# A nanobody against the molybdopterin synthase sulfur carrier subunit

The starting design is a nanobody (VHH) that sets all three of its CDR loops against the sulfur carrier subunit of molybdopterin synthase from Actinomycetes.

Target sequence: MTTTDERTTGRAGEATTTVHVRAFAAARAALGWSERDLPTGSGVSVGDLLAGVLADAPDAVDVVARCSVLVDGVRADRSAPVPLGAVVDLLPPFAGG

Starting nanobody: QVQLQESGGGLVQPGGSLRLSCAASGFPILASEMNWVRQAPGEGREWVSSIGPFSDTTYYADSVKGRFTIARDNVKNTLYLLMDSLKSDDTAVYYCARPKNVLRPGERNFESWGQGTQVTVSS

Residues are numbered sequentially along each chain, not by an antibody scheme. Every structure and change in binding here is computed, not measured.

In CDR2, Pro53 and Phe54 lie against the target helix that begins at Gly47, with Ser55 beside target Arg78. From CDR3, Val102 and Leu103 meet the same helix, while Pro105 and Arg108 reach the target's N-terminal region. In CDR1, Pro28 rests on target Val61, and Glu33 forms a salt bridge with target Arg7 while sitting near the like charge of target Asp48.

## Trial 1: p.Pro53Leu and p.Tyr59Thr

With p.Pro53Leu and p.Tyr59Thr, the modelled interaction gets much weaker. In the parent sequence, the best design so far, Pro53 fits against target Gly47, Asp48 and Ala51, whereas Tyr59 only grazes target Arg7 and Arg11. Leucine may be too bulky so near the helix, but the variant has no reliable pose to inspect.

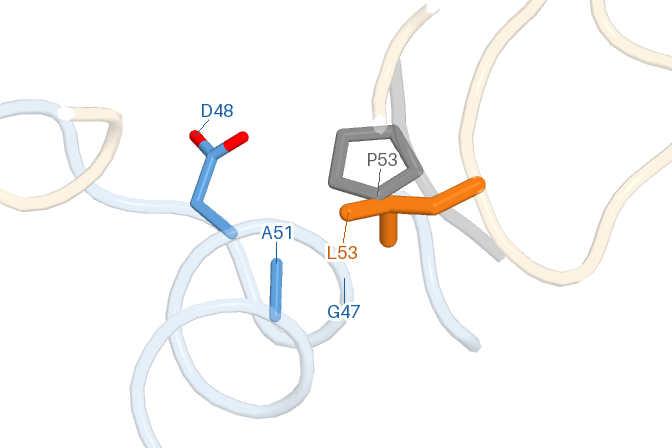
The p.Pro53Leu site, with the old side chain gray, the new one orange, and target Gly47, Asp48 and Ala51 blue. Dashes in these pictures mark polar contacts in a single prediction; some don't hold up in repeat predictions, and the text doesn't count them.

## Trial 2: p.Pro53His and p.Tyr59Thr

Pairing p.Pro53His with p.Tyr59Thr makes the nanobody far less likely to bind, by the model. Its placement is again uncertain. Histidine could crowd the helix where proline's compact ring fits, although the threonine common to both trials could also be responsible.

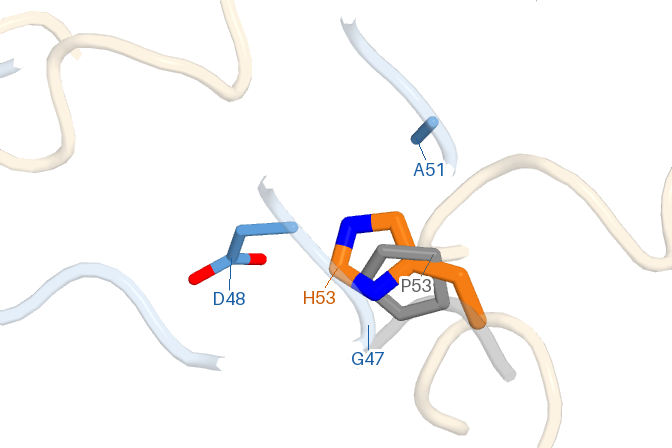
The p.Pro53His substitution beside target Gly47, Asp48 and Ala51.

## Trial 3: p.Phe54Trp and p.Arg108Met

The modelled interaction weakens sharply with p.Phe54Trp and p.Arg108Met, and no dependable pose emerges. Phe54 occupies a largely nonpolar patch around target Leu50, Leu54 and Ala65, which a larger indole may overfill. Methionine meanwhile removes a positive charge beside target Asp5 and Glu6.

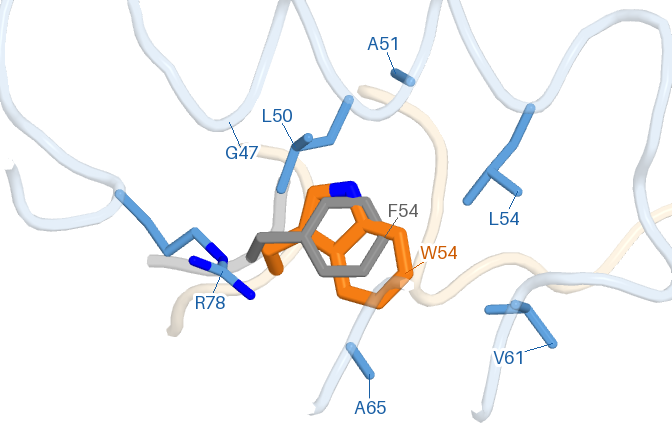
The p.Phe54Trp substitution among target Leu50, Leu54, Ala65 and Arg78.

## Trial 4: p.Leu103Gly and p.Arg108Tyr

A variant carrying p.Leu103Gly and p.Arg108Tyr is much less likely to bind, by the model, and cannot be placed with confidence. Leu103 nestles against target Leu38, Leu49 and Gly52 and shares a backbone hydrogen bond with target Gly41. Glycine probably gives up that packing and loosens the loop, while tyrosine forfeits the charge of Arg108.

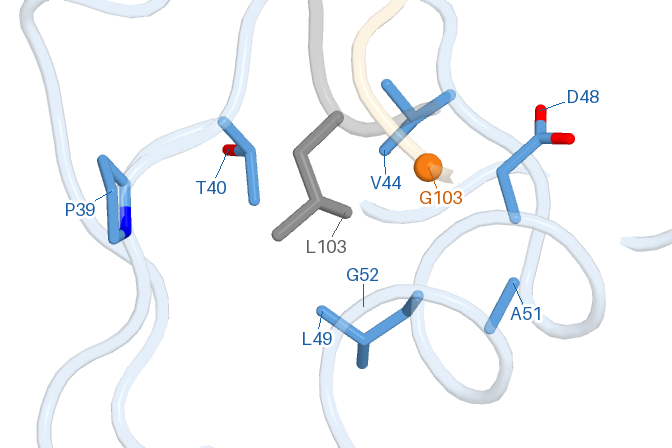
The p.Leu103Gly substitution near target Val44, Leu49 and Gly52.

## Trial 5: p.Ala31Ile and p.Glu33Tyr

Introducing p.Ala31Ile and p.Glu33Tyr weakens the modelled interaction and leaves the pose in doubt. Ala31 lightly brushes target Ala51, Leu54 and Val61, where a branched side chain might fit awkwardly. Tyrosine removes the negative charge near target Asp48, but cannot keep the salt bridge to target Arg7.

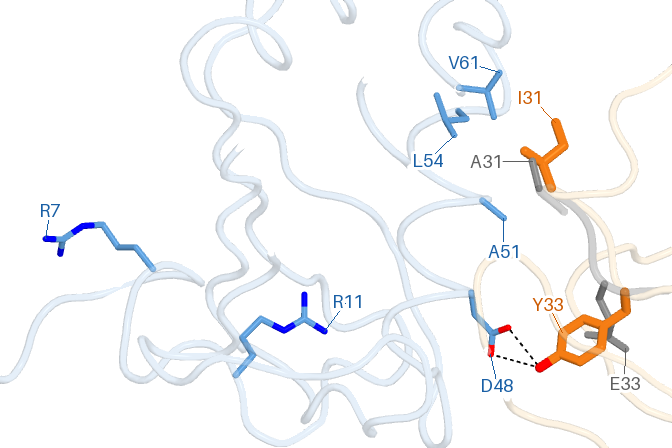
The p.Ala31Ile and p.Glu33Tyr substitutions with target Arg7, Asp48, Leu54 and Val61.

## Trial 6: p.Pro28Arg and p.Gly106Lys

With p.Pro28Arg and p.Gly106Lys, the modelled interaction gets stronger. Arg28 keeps proline's contact with target Val61 and adds a salt bridge to target Asp62, its long side chain offering both packing and charge. Lys106 only skims target Ser42, where glycine had no lasting contact, and Phe54 loses its contact with target Ala51. The salt bridge is the likelier source of the gain, though it is not tested alone. Both substitutions enter the parent sequence.

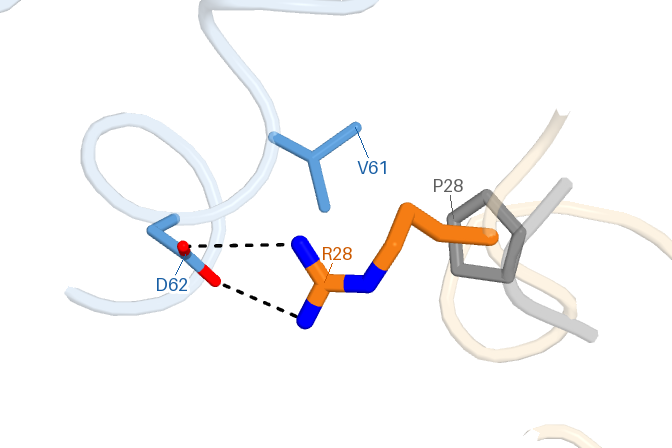
The p.Pro28Arg substitution beside target Val61 and Asp62.

## Trial 7: p.Phe54Ile and p.Leu103Thr

By the model, p.Phe54Ile with p.Leu103Thr makes binding far less likely. No trustworthy pose results. Both new residues branch close to the backbone, so isoleucine may not span target Leu50, Leu54 and Ala65 as the ring does, and the shorter, polar threonine may suit target Leu38 and Leu49 poorly.

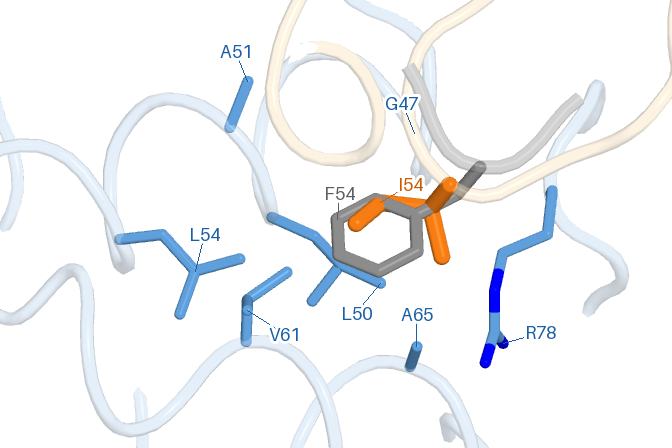
The p.Phe54Ile substitution among target Leu50, Leu54, Ala65 and Arg78.

## Trial 8: p.Phe54Leu and p.Ser55Gln

The neighbouring substitutions p.Phe54Leu and p.Ser55Gln give a weaker modelled interaction. Leucine still meets target Leu50, Leu54 and Ala65, but loses the ring's contacts with Gly47 and Arg78. Gln55 leans on target Arg78, which serine only grazes in the parent sequence, and hydrogen-bonds to the backbone of target Ser79. That extra bond apparently cannot repay the lost aromatic packing.

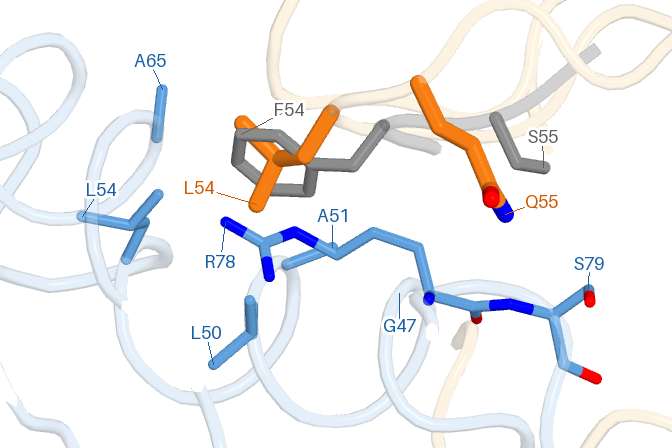
The p.Phe54Leu and p.Ser55Gln substitutions with target Gly47, Leu50, Arg78 and Ser79.

## Trial 9: p.Ala31Leu and p.Phe54Met

After p.Ala31Leu and p.Phe54Met, the nanobody is less likely to bind, by the model. Leu31 adds target Leu54 to alanine's contact with Val61. Met54 covers most of the ring's patch and gains target Ala51, but misses Arg78. Elsewhere, Pro53 loses target Gly47, and Glu33 is no longer near target Asp48. Both leucine and methionine at binder position 54 lose target Arg78, suggesting that the flat ring's reach matters.

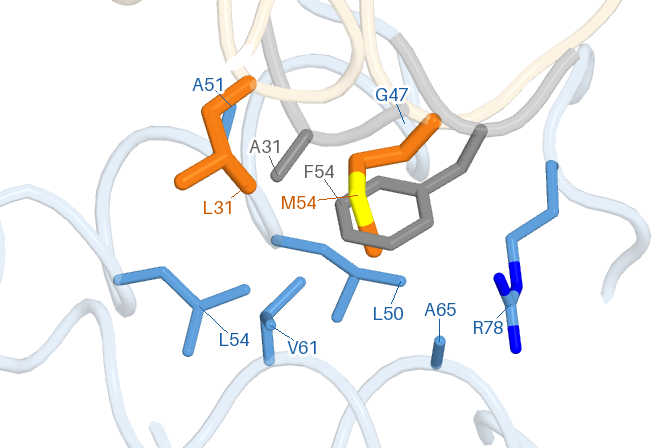
The p.Phe54Met and p.Ala31Leu substitutions with target Leu50, Leu54, Val61 and Arg78.

## Trial 10: p.Leu30His and p.Pro53Gly

Combining p.Leu30His and p.Pro53Gly greatly weakens the modelled interaction, leaving the pose unresolved. Leu30 is only marginally in contact with target Val61 and Ala65, while Pro53 sits on target Gly47 and Ala51. Larger and smaller replacements have now fared badly, so proline's shape and rigidity may both count, although a second substitution accompanies each.

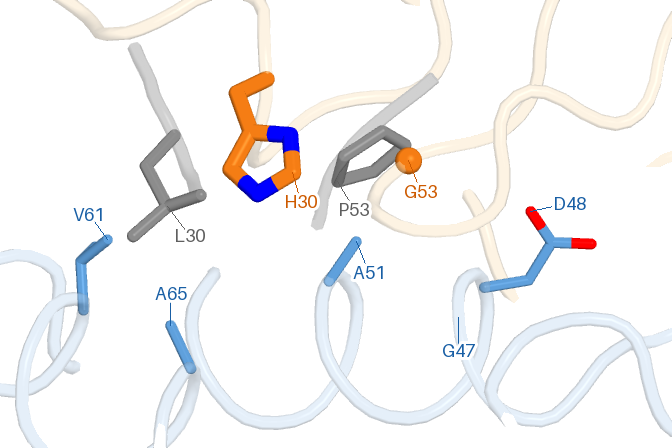
The p.Pro53Gly and p.Leu30His substitutions with target Gly47, Ala51, Val61 and Ala65.

## Trial 11: p.Gly52Arg and p.Phe110Tyr

A variant carrying p.Gly52Arg and p.Phe110Tyr is more likely to bind, by the model. Binder Gly52 has no persistent target contact, but Arg52 forms a salt bridge with target Asp48. The pose shifts, and Glu33 no longer lies close to that aspartate, so attraction plausibly replaces repulsion. Neither aromatic residue at position 110 engages the target steadily. Both substitutions are carried forward.

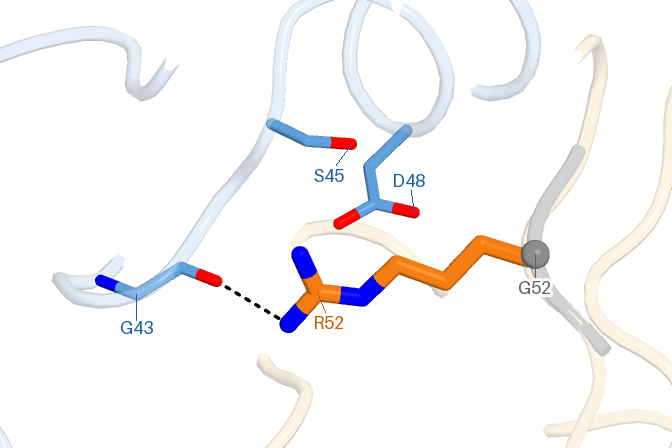
The p.Gly52Arg substitution near target Gly43, Ser45 and Asp48.

## Trial 12: p.Arg52Trp and p.Leu103Ile

With p.Arg52Trp and p.Leu103Ile, the modelled interaction gets far weaker, and no convincing pose remains. Tryptophan cannot supply the salt bridge to target Asp48. Isoleucine stays hydrophobic, but its branching may disturb the fit against target Leu38, Thr40 and Leu49. The two effects cannot be separated.

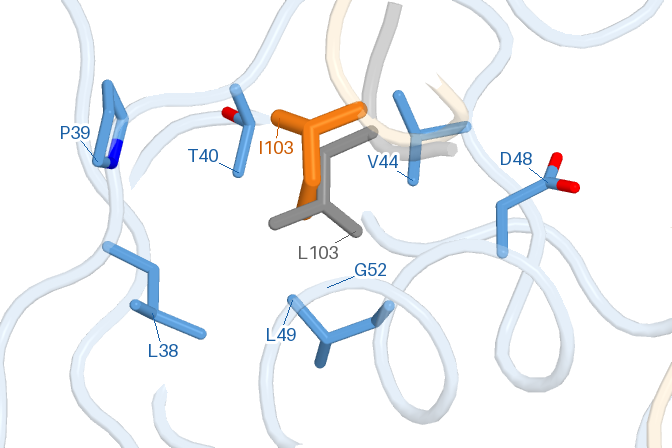
The p.Leu103Ile substitution among target Leu38, Thr40, Leu49 and Gly52.

## Trial 13: p.Arg28Pro and p.Arg52Gly

The reversions p.Arg28Pro and p.Arg52Gly leave the nanobody much less likely to bind, by the model. Pro28 still touches target Val61, but the salt bridges to target Asp62 and Asp48 vanish, the pose moves, and Glu33 again approaches Asp48. Because Lys106 and Tyr110 remain, this trial isolates the value of the arginines as a pair.

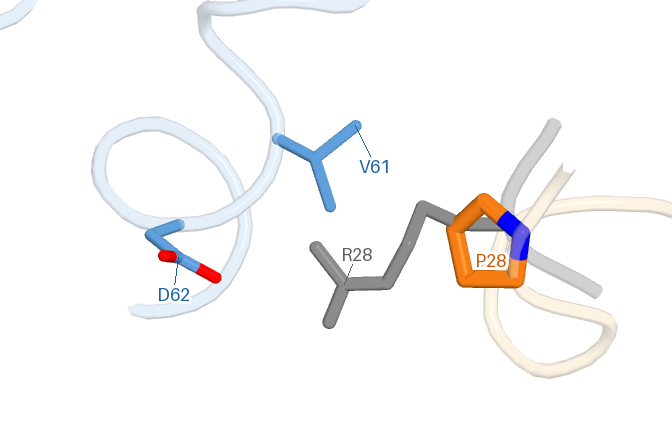
The p.Arg28Pro substitution beside target Val61 and Asp62.

## Trial 14: p.Pro99Val and p.Arg104Asn

In CDR3, p.Pro99Val and p.Arg104Asn together strengthen the modelled interaction. Position 99 has no stable target contact before or after, and Asn104 gives up arginine's contact with target Thr16. As the pose adjusts, Pro53 loses target Asp48 and Val102 loses target Ala51. These contacts do not explain the gain. Both substitutions join the parent sequence.

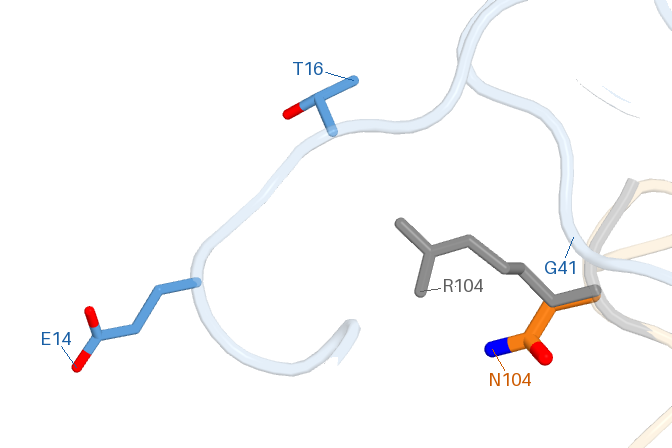
The p.Arg104Asn substitution with target Glu14, Thr16 and Gly41.

## Trial 15: p.Arg52Leu and p.Lys100Tyr

Following p.Arg52Leu and p.Lys100Tyr, the modelled interaction gets much weaker. Leu52 trades the salt bridge for glancing contacts with target Arg11, Ser45 and Asp48, while position 100 makes no regular contact either way. In the altered pose, Pro53 regains target Asp48 and Pro105 meets target Gly13, but Glu33 is back near Asp48. The lost charge pairing is the probable cause.

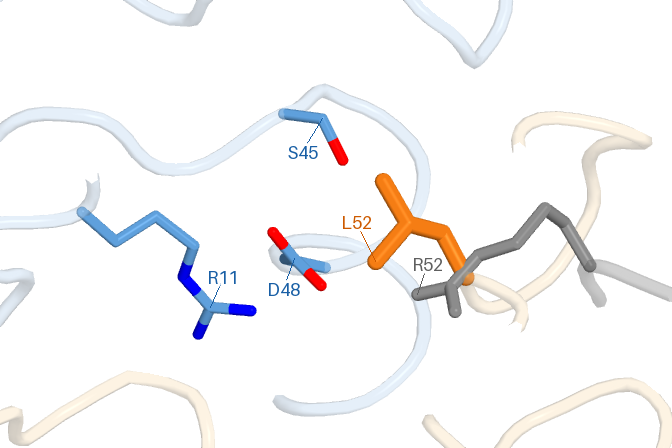
The p.Arg52Leu substitution near target Arg11, Ser45 and Asp48.

## Trial 16: p.Ala31Tyr and p.Leu103Asp

Together, p.Ala31Tyr and p.Leu103Asp make binding far less likely, by the model, and the pose becomes unreliable. In leucine's place, aspartate would bring a charge among target Leu38, Val44 and Leu49, next to the like charge of Asp48. Tyrosine may also crowd target Val61, where alanine fits.

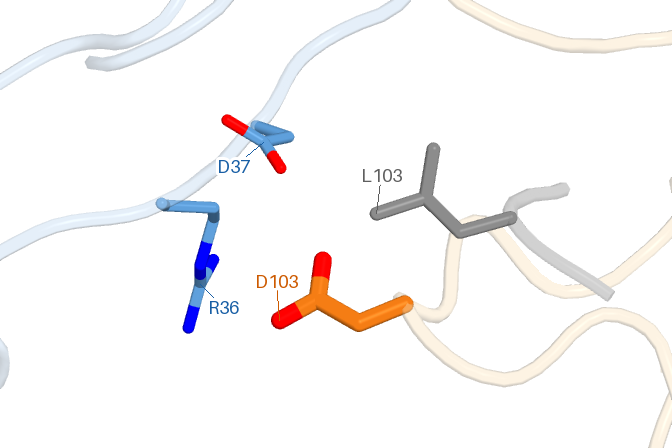
The p.Leu103Asp substitution, with the old binder laid onto the new pose, near target Arg36 and Asp37.

## The final design

The best design comes from trial 14 and carries p.Pro28Arg, p.Gly52Arg, p.Pro99Val, p.Arg104Asn, p.Gly106Lys and p.Phe110Tyr. By the model, it is far more likely to bind than the starting nanobody, and its interface is predicted with confidence.

Final nanobody: QVQLQESGGGLVQPGGSLRLSCAASGFRILASEMNWVRQAPGEGREWVSSIRPFSDTTYYADSVKGRFTIARDNVKNTLYLLMDSLKSDDTAVYYCARVKNVLNPKERNYESWGQGTQVTVSS

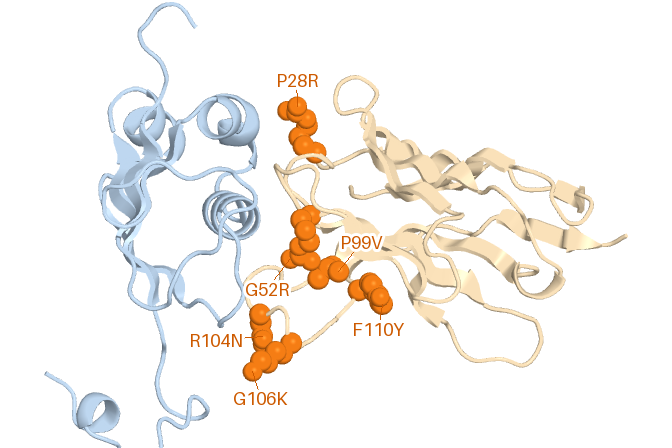
The final complex, with the target pale blue, the binder pale orange, and side chains that differ from the start as orange spheres.

## What this target wants from a binder

The predictions favor two hydrophobic anchors. Phenylalanine at binder position 54 spans target Gly47, Leu50, Leu54, Ala65 and Arg78. Leucine at 103 fits against target Leu38, Val44 and Leu49, its backbone bonded to target Gly41. Compact binder residues, Ala31, Pro53, Ser55 and Val102, complete the packing.

They also favor long, positive side chains facing the target's aspartates, with Arg28 paired to Asp62 and Arg52 to Asp48.

Since substitutions come in pairs, the cautions are inferences. The predictions argue against removing those charges, replacing Pro53, enlarging Ala31, exchanging Phe54 for a larger or nonaromatic residue, and making position 103 tiny, β-branched or polar.